Substitutions in a minibinder against an archaeal flavodoxin-like protein

The starting design is a four-helix minibinder of 66 residues, lying across helices and loops of a flavodoxin-like domain-containing protein from Archaea.

Target sequence: MSNRICIVYDTKRGSTEMIVKWMEEAIKGKAEVKVMRVSEVDSLRGCNLVVIGSPIYYERPLKSVLKFLEEHRDELRDKKVAVFVVCLAELFGHFTKGYIEKYYLGPILKKVPAKVVKAGIMRGWLAKPDFNQKENIQKWINDVLSASFYSNGVGC

Starting design: QDELERLLIELFRVMYGDYDEEDYYEDDDEDIEEIGARFVRHLYSPAQQDPADMEEIKEIIRAILQ

The two are predicted to dock like this:
Amino acid sequence: MSNRICIVYDTKRGSTEMIVKWMEEAIKGKAEVKVMRVSEVDSLRGCNLVVIGSPIYYERPLKSVLKFLEEHRDELRDKKVAVFVVCLAELFGHFTKGYIEKYYLGPILKKVPAKVVKAGIMRGWLAKPDFNQKENIQKWINDVLSASFYSNGVGC
Amino acid sequence: QDELERLLIELFRVMYGDYDEEDYYEDDDEDIEEIGARFVRHLYSPAQQDPADMEEIKEIIRAILQ
Repeated sequence: MSNRICIVYDTKRGSTEMIVKWMEEAIKGKAEVKVMRVSEVDSLRGCNLVVIGSPIYYERPLKSVLKFLEEHRDELRDKKVAVFVVCLAELFGHFTKGYIEKYYLGPILKKVPAKVVKAGIMRGWLAKPDFNQKENIQKWINDVLSASFYSNGVGC
Repeated sequence: QDELERLLIELFRVMYGDYDEEDYYEDDDEDIEEIGARFVRHLYSPAQQDPADMEEIKEIIRAILQ
């Protein structure tokens, strides 16, 4: 079996699901990818890299994502983990970067038992999808793959 | 009249108001108004320190609300 990337997420309005589809598109042909909502996960067995994503509602990650992290803590301990959040606050650039890291990413990072390979802050949208960021998101996931499976990002 | 406060209030309503689902984790020690105030205060501080930052933050909010 080749290396397997598991993208685990939840979504409310579909923006996180679209971002995950852009990630899946970039991975296909390079590695085996499996995309699951948090509710679909039986086991992370066979996952080498777990990418965990949540939108931000009411200033926090979805409860379902935080609960998934708690319930699968033991399985995550020996995996490579990347995390991302999707939020409107990203639109404020440098004004909110530290805020997002502390209050949005922090709760997720706190519950990840392994060293996180990479954390991402993705721009959310209301009614109109932001297609301008597709290439940046695909670059981000390619950087995650490099950090997870190649020497310059894995501590070789 | 503080236009920045008005814009921040309207932004809060858009981010939290129309899709208030009951599955949010409401048994935390924080309520939604206190949580929203944290975000508002975070943007308010740099806006008060620099008039150019204030106008940039206002323009970003206006763009979101369109």

The binder's third and fourth helices cover a largely nonpolar patch that includes target Leu91, Phe92, Phe95 and Tyr99. Its first two helices and nearby loops reach target Tyr58 and Glu59, with acidic side chains meeting target Lys12 and Arg60.

All structures and changes in binding here are predicted, not measured. Each trial modifies the working design, the best so far, and its substitutions are dropped unless they improve on it.

Problem: Binder Asp20 has a backbone hydrogen bond with target Tyr58, while binder Arg38 hydrogen-bonds to target Tyr99 and lies against target Tyr103. What does D20M/R38Y do?

Solution: The calculation strongly disfavors it and finds no reliable placement for the binder. Losing Arg38's long, charged side chain may matter, but either substitution could be responsible.

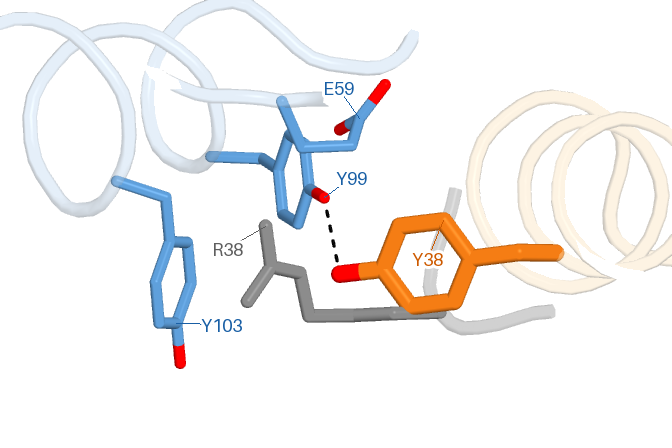
R38Y near target Glu59, Tyr99 and Tyr103, with the old side chain gray, the new one orange and target residues blue. Only one of the repeated predictions is pictured each time, with dashes for its possible hydrogen bonds; the text follows the consensus of the predictions, so the two can differ.

Problem: Binder Leu43 rests on target Phe92. What if it changes along with the loop aspartate beside target Tyr58, in D20Q/L43T?

Solution: Binding is much less likely, by the model. Gln20 only grazes target Tyr58, and Thr43 leaves target Phe92 for faint contact with target Phe95 and Thr96. Binder Arg38 also loses its hydrogen bond. Threonine may be too short and polar here.

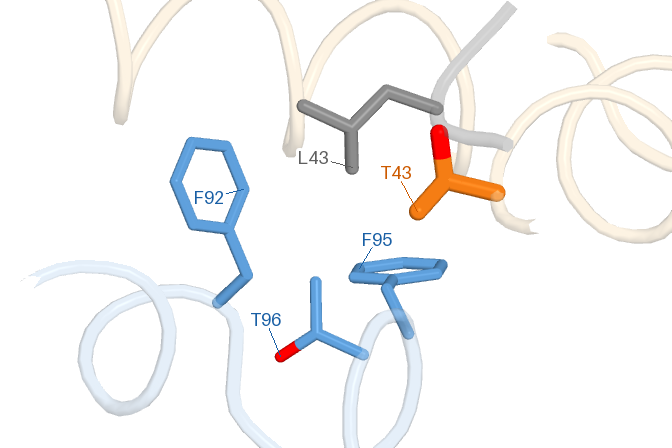
L43T with target Phe92, Phe95 and Thr96.

Problem: Binder Tyr25 touches target Lys63, and binder Phe39 sits among target Glu59, Ala89, Phe92, Thr96 and Tyr99. How does Y25R/F39A fare?

Solution: It is expected to reduce affinity sharply, and no dependable complex emerges. Alanine probably leaves a cavity, and arginine beside a target lysine could add repulsion.

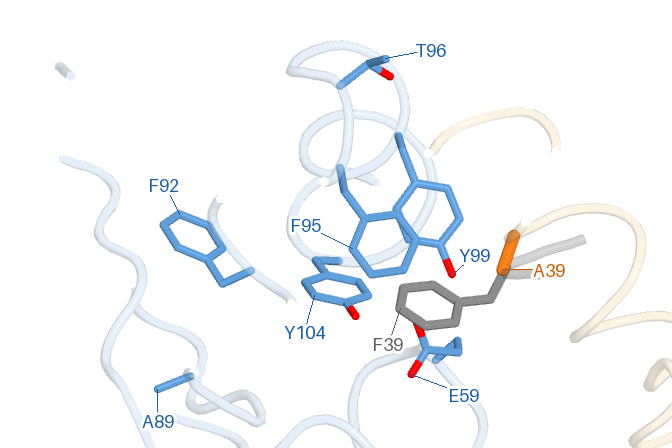
F39A with target residues including Ala89, Phe92 and Tyr99.

Problem: Binder Glu21 has no steady partner, while binder Leu43 and Asp53 touch target Phe92 and Phe95, respectively. What follows from E21H/L43K/D53L?

Solution: The model strongly disfavors the trio. Lys43 reaches both target rings, but His21 and Leu53 make no lasting contact. The binder shifts, parting its Phe39 from target Ala89 and Tyr99, possibly because a charge fits poorly in the nonpolar patch.

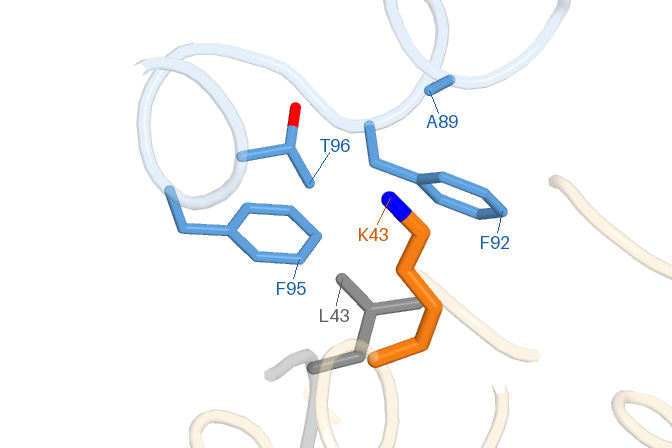
L43K with target Ala89, Phe92, Phe95 and Thr96.

Problem: Binder Asp23 forms a salt bridge with target Lys12, binder Ile57 meets target Phe92 and Phe95, and binder Phe39 occupies its pocket. What about D23E/F39H/I57V?

Solution: This variant is far less likely to bind, by the model, and its placement is uncertain. Histidine is smaller and more polar than phenylalanine and may suit the pocket badly, though its effect is not isolated.

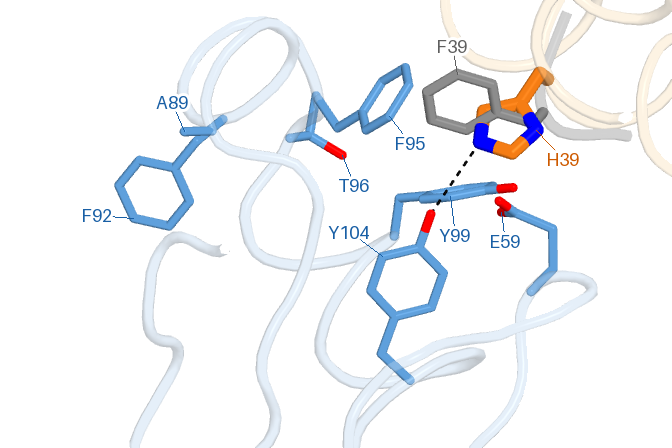
F39H with target residues including Glu59, Phe92 and Tyr99.

Problem: Binder Tyr16 touches target Tyr58 and hydrogen-bonds to target Glu59, while binder Pro46 meets target Phe95. What comes of Y16F/P46E?

Solution: The pair is expected to enhance affinity and enters the working design. Phe16 keeps both neighbors without the hydrogen bond, and Glu46 still meets target Phe95. The hydroxyl seems dispensable, and replacing proline may steady the third helix, but the contacts do not explain the gain.

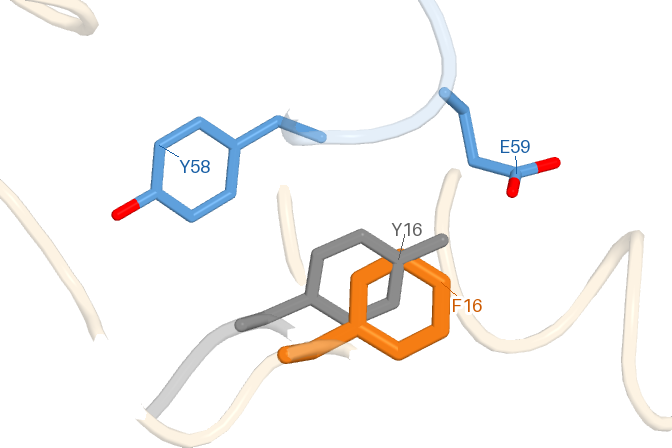
Y16F with target Tyr58 and Glu59.

Problem: Binder Tyr25 now brushes target Lys63, binder Ile32 touches target Tyr58, and binder Ile60 meets target Leu91 and Phe92. What does Y25D/I32P/I60T change?

Solution: Predicted binding is about the same, so the working design stands. Asp25 forms a salt bridge with target Lys63, Pro32 loses steady contact, and Thr60 keeps both neighbors. Gain and loss may cancel.

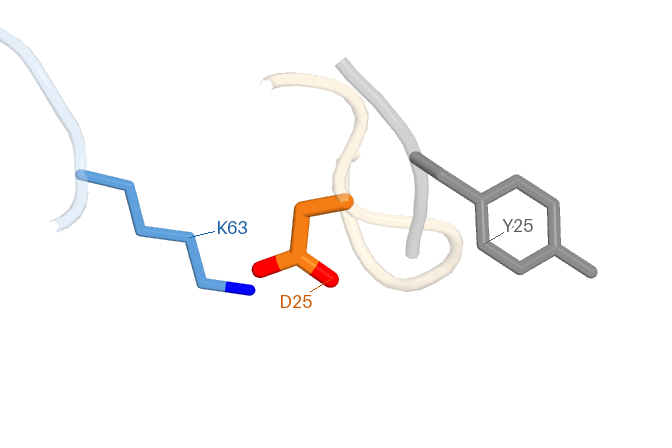
Y25D with target Lys63.

Problem: Binder Tyr19 lies against target Tyr58, binder Ile35 against target Glu59, and binder Ile60 against target Leu91 and Phe92. How does Y19P/I35A/I60T compare?

Solution: The calculation favors it, and all three substitutions are carried forward. Each smaller residue keeps its partners, and binder Ile57 regains target Phe92, although binder Leu11 loses that ring. Proline may stiffen the loop and alanine favor the helix, but no single substitution can take the credit.

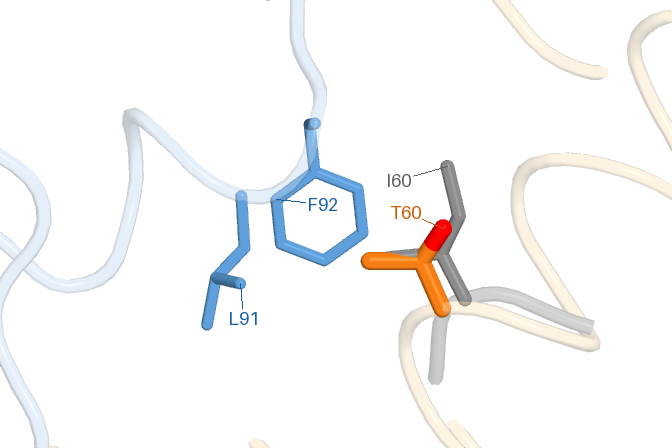
I60T with target Leu91 and Phe92.

Problem: Binder Asp18 now has a backbone hydrogen bond with target Tyr58, whereas binder Asp27 has no steady partner. What is the effect of D18E/D27L?

Solution: The model makes binding less likely. Leu27 reaches target Tyr58 and Arg60, but Glu18 loses the hydrogen bond. The new contacts may not repay a disturbed loop.

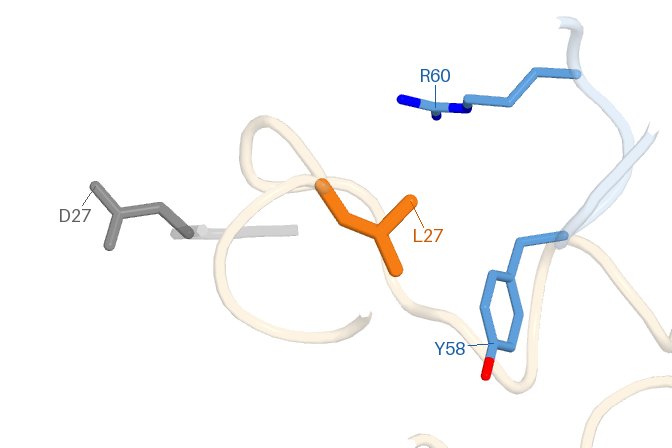
D27L with target Tyr58 and Arg60, the old binder overlaid on the new pose.

Problem: Binder Asp20 no longer has a steady contact, binder Glu46 touches target Phe95, and binder Ile64 meets target Leu91 and Phe92. What happens with D20P/E46Y/I64L?

Solution: Expected affinity falls. Pro20 reaches target Tyr58 and Tyr46 keeps target Phe95, but Leu64 trades target Phe92 for target Leu126. Binder Ile57 also leaves that ring, so looser packing around it may be the cost.

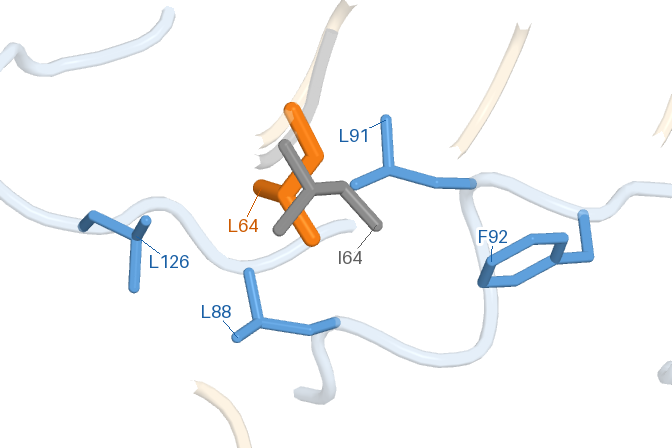
I64L with target Leu88, Leu91, Phe92 and Leu126.

Problem: Binder Arg38 now adds a salt bridge with target Glu59 to its hydrogen bond with target Tyr99, and binder Leu43 touches target Phe92. What does R38K/L43I do?

Solution: It is disfavored by the calculation. Ile43 keeps its partner, and Lys38 still lies along target Tyr99 and Tyr103, but both polar links disappear. Arginine's broad guanidinium group can probably join two partners in a way lysine cannot.

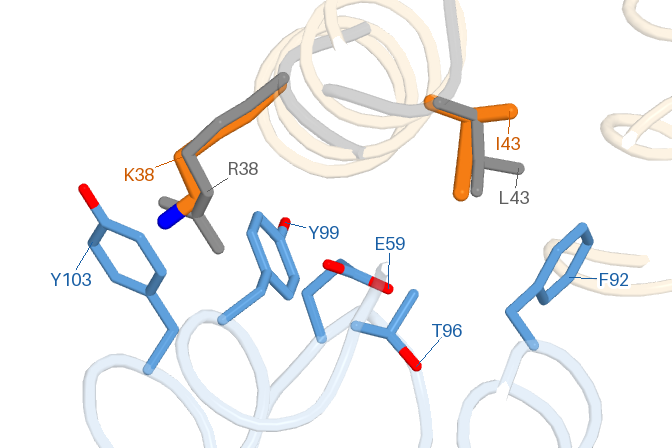
R38K/L43I with target residues including Glu59, Phe92 and Tyr99.

Problem: Binder Phe39 and Leu43 both touch target Phe92. How does the bulkier F39W/L43F fare?

Solution: By the model, it is less likely to bind. Phe43 adds target Thr96, but Trp39 and binder Ile57 lose target Phe92, and binder Thr60 loses target Leu91. The larger rings may crowd their neighbors out of position.

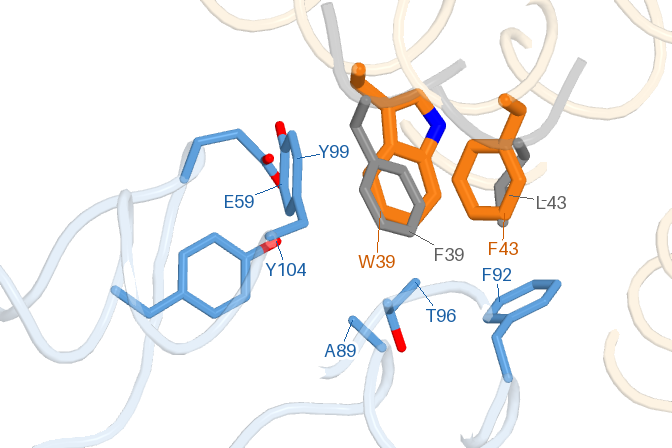
F39W/L43F with target residues including Ala89, Phe92 and Thr96.

Problem: Binder Ala35 touches target Glu59, and binder Ile64 touches target Leu91 and Phe92. What results from A35H/I64L?

Solution: The pair is expected to reduce affinity. His35 finds no new partner, while Leu64 again exchanges target Phe92 for target Leu126. That exchange may be costly, though the bulk of histidine could also contribute.

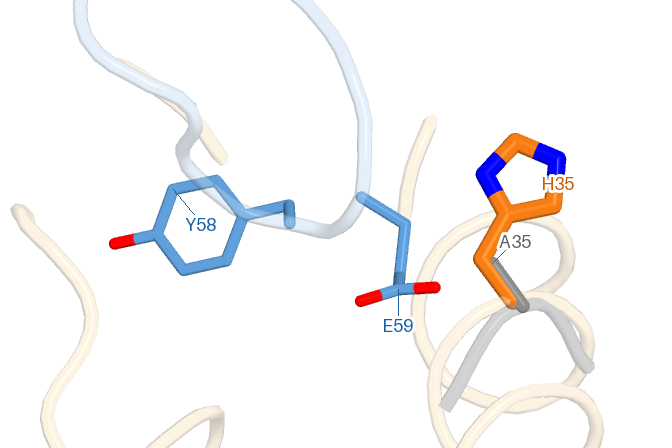
A35H with target Tyr58 and Glu59.

Problem: Binder Phe16 spans target Tyr58 and Glu59, while binder Leu43 and Asp53 meet target Phe92 and Phe95, respectively. What about F16A/L43I/D53H?

Solution: Predicted affinity drops steeply. Ile43 and His53 keep their partners, but Ala16 cannot reach target Glu59, and binder Arg38 loses its salt bridge there. The missing ring may have helped position that glutamate.

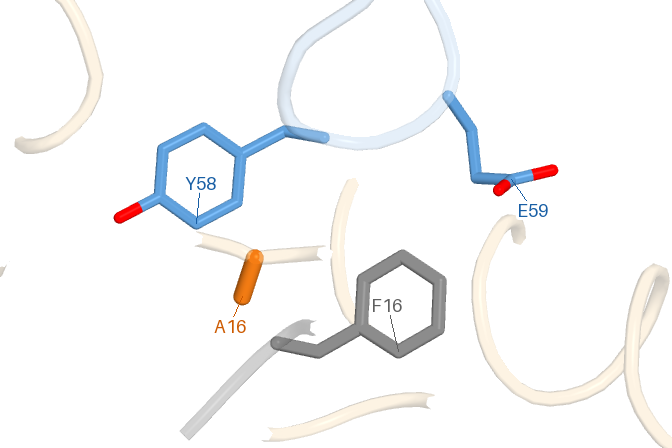
F16A with target Tyr58 and Glu59.

Problem: Binder Asp28 grazes target Arg60, and binder Ile64 lies on target Leu91 and Phe92. How does D28E/I64L compare?

Solution: The calculation disfavors it. Glu28 merely brushes target Lys63, and Leu64 once more leaves target Phe92 for target Leu126. The same shift in three disfavored variants suggests isoleucine's branching fits better, although I64L is never tried alone.

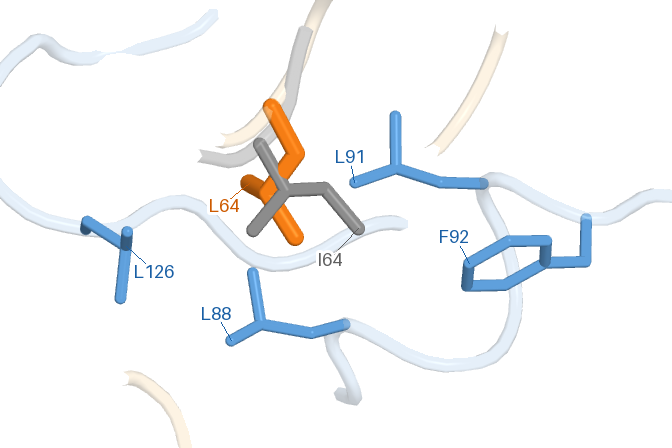
I64L among target Leu88, Leu91, Phe92 and Leu126.

Problem: Binder Met15 lightly touches target Tyr58 and Leu88, and binder Phe16 meets target Tyr58 and Glu59. What does M15F/F16W bring?

Solution: Binding becomes less likely, by the model. Phe15 settles against target Leu88 and Trp16 keeps both partners, but binder Asp18 loses its backbone hydrogen bond. Extra bulk may displace the loop.

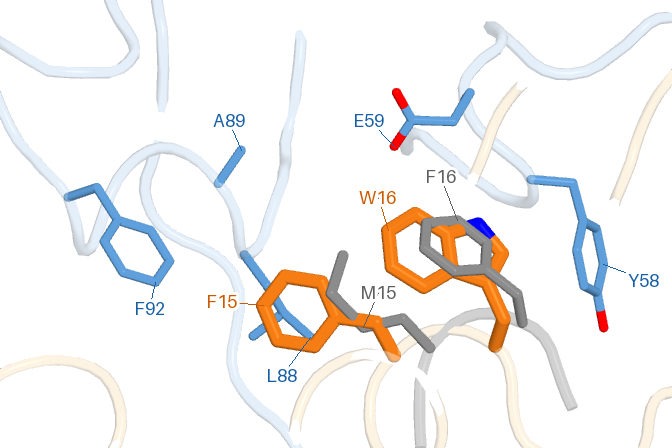
M15F/F16W with target residues including Tyr58, Glu59 and Leu88.

Problem: Binder Phe16, Pro19 and Ile32 all touch target Tyr58, and Phe16 also meets target Glu59. What follows from F16L/P19N/I32V?

Solution: Lower affinity is expected. Val32 keeps its contact, but Leu16 only skims its partners and Asn19 has none that lasts. Binder Arg38 again loses its salt bridge, suggesting that leucine substitutes poorly for a flat ring.

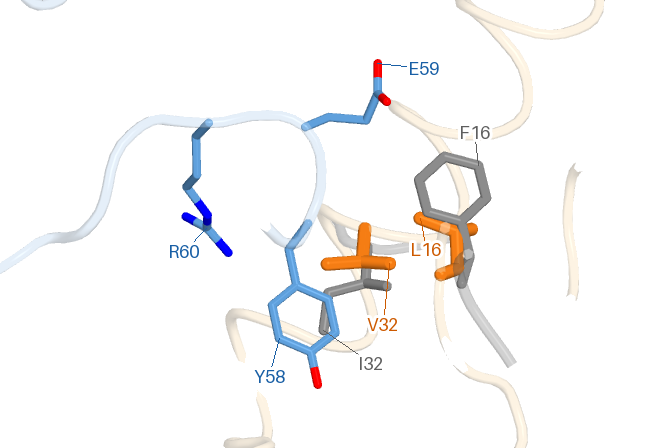
F16L/I32V with target Tyr58, Glu59 and Arg60.

Problem: Binder Val14 brushes target Leu126, binder Glu26 pairs with target Lys63, and binder Leu43 meets target Phe92. What is the effect of V14P/E26D/L43F?

Solution: The calculation heavily disfavors it. Pro14 contacts target Leu126, Asp26 pairs with target Arg60, and Phe43 adds target Thr96, but the binder shifts and its Phe39 leaves target Phe92. Proline may distort the first helix, and the added ring may crowd the patch.

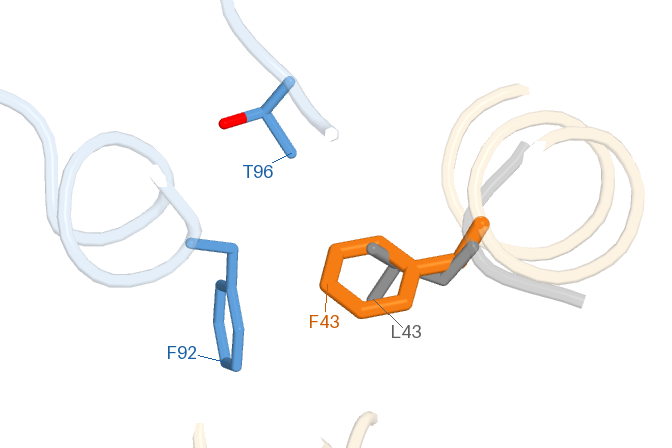
L43F with target Phe92 and Thr96.

Problem: Binder Ile32 touches target Tyr58, and binder Glu56 touches target Phe95. What does I32K/E56Q do?

Solution: It is expected to reduce affinity. Both new residues keep their partners, while binder Glu21 and Tyr24 replace Pro19 and Asp23 against target Tyr58. Lysine may be unwelcome near target Arg60, but the contacts give no clear explanation.

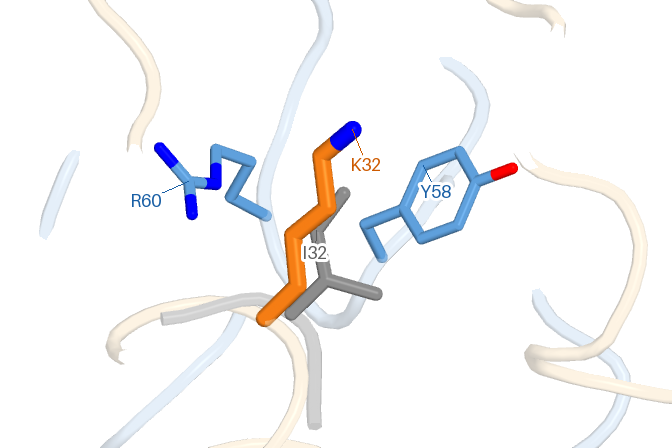
I32K with target Tyr58 and Arg60.

The best design overall carries Y16F/Y19P/I35A/P46E/I60T. The calculation favors it far above the start and predicts its interface with confidence.

Final design: QDELERLLIELFRVMFGDPDEEDYYEDDDEDIEEAGARFVRHLYSEAQQDPADMEEIKETIRAILQ

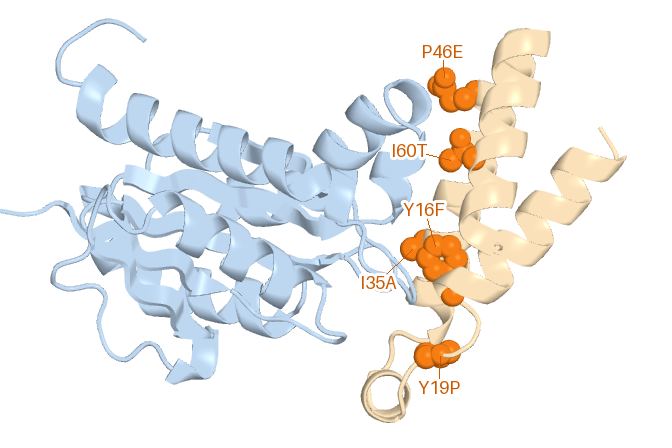
The final complex, with the target pale blue, the binder pale orange and side chains that differ from the start as orange spheres.

Against this target, the predictions favor a close nonpolar fit around target Phe92, supplied by binder Phe39, Leu43, Ile57, Ile61 and Ile64, with room for threonine at binder position 60. Binder His42, Glu46, Asp53 and Glu56 border target Phe95. They also favor arginine at binder position 38, linking target Glu59 and Tyr99, and phenylalanine at 16, spanning target Tyr58 and Glu59. Proline at binder position 19 and alanine at 35 suit that region, while binder Asp23 and Glu26 complement target Lys12 and Lys63.

The predictions argue against resizing the ring at binder position 16 or 39, replacing Arg38 or Leu43, putting leucine at 64, or placing proline at 14. Because substitutions always come in groups, these preferences remain inferences. Added bulk and new contacts often accompany weaker predicted binding, so preserving the existing fit appears to matter more than enlarging it.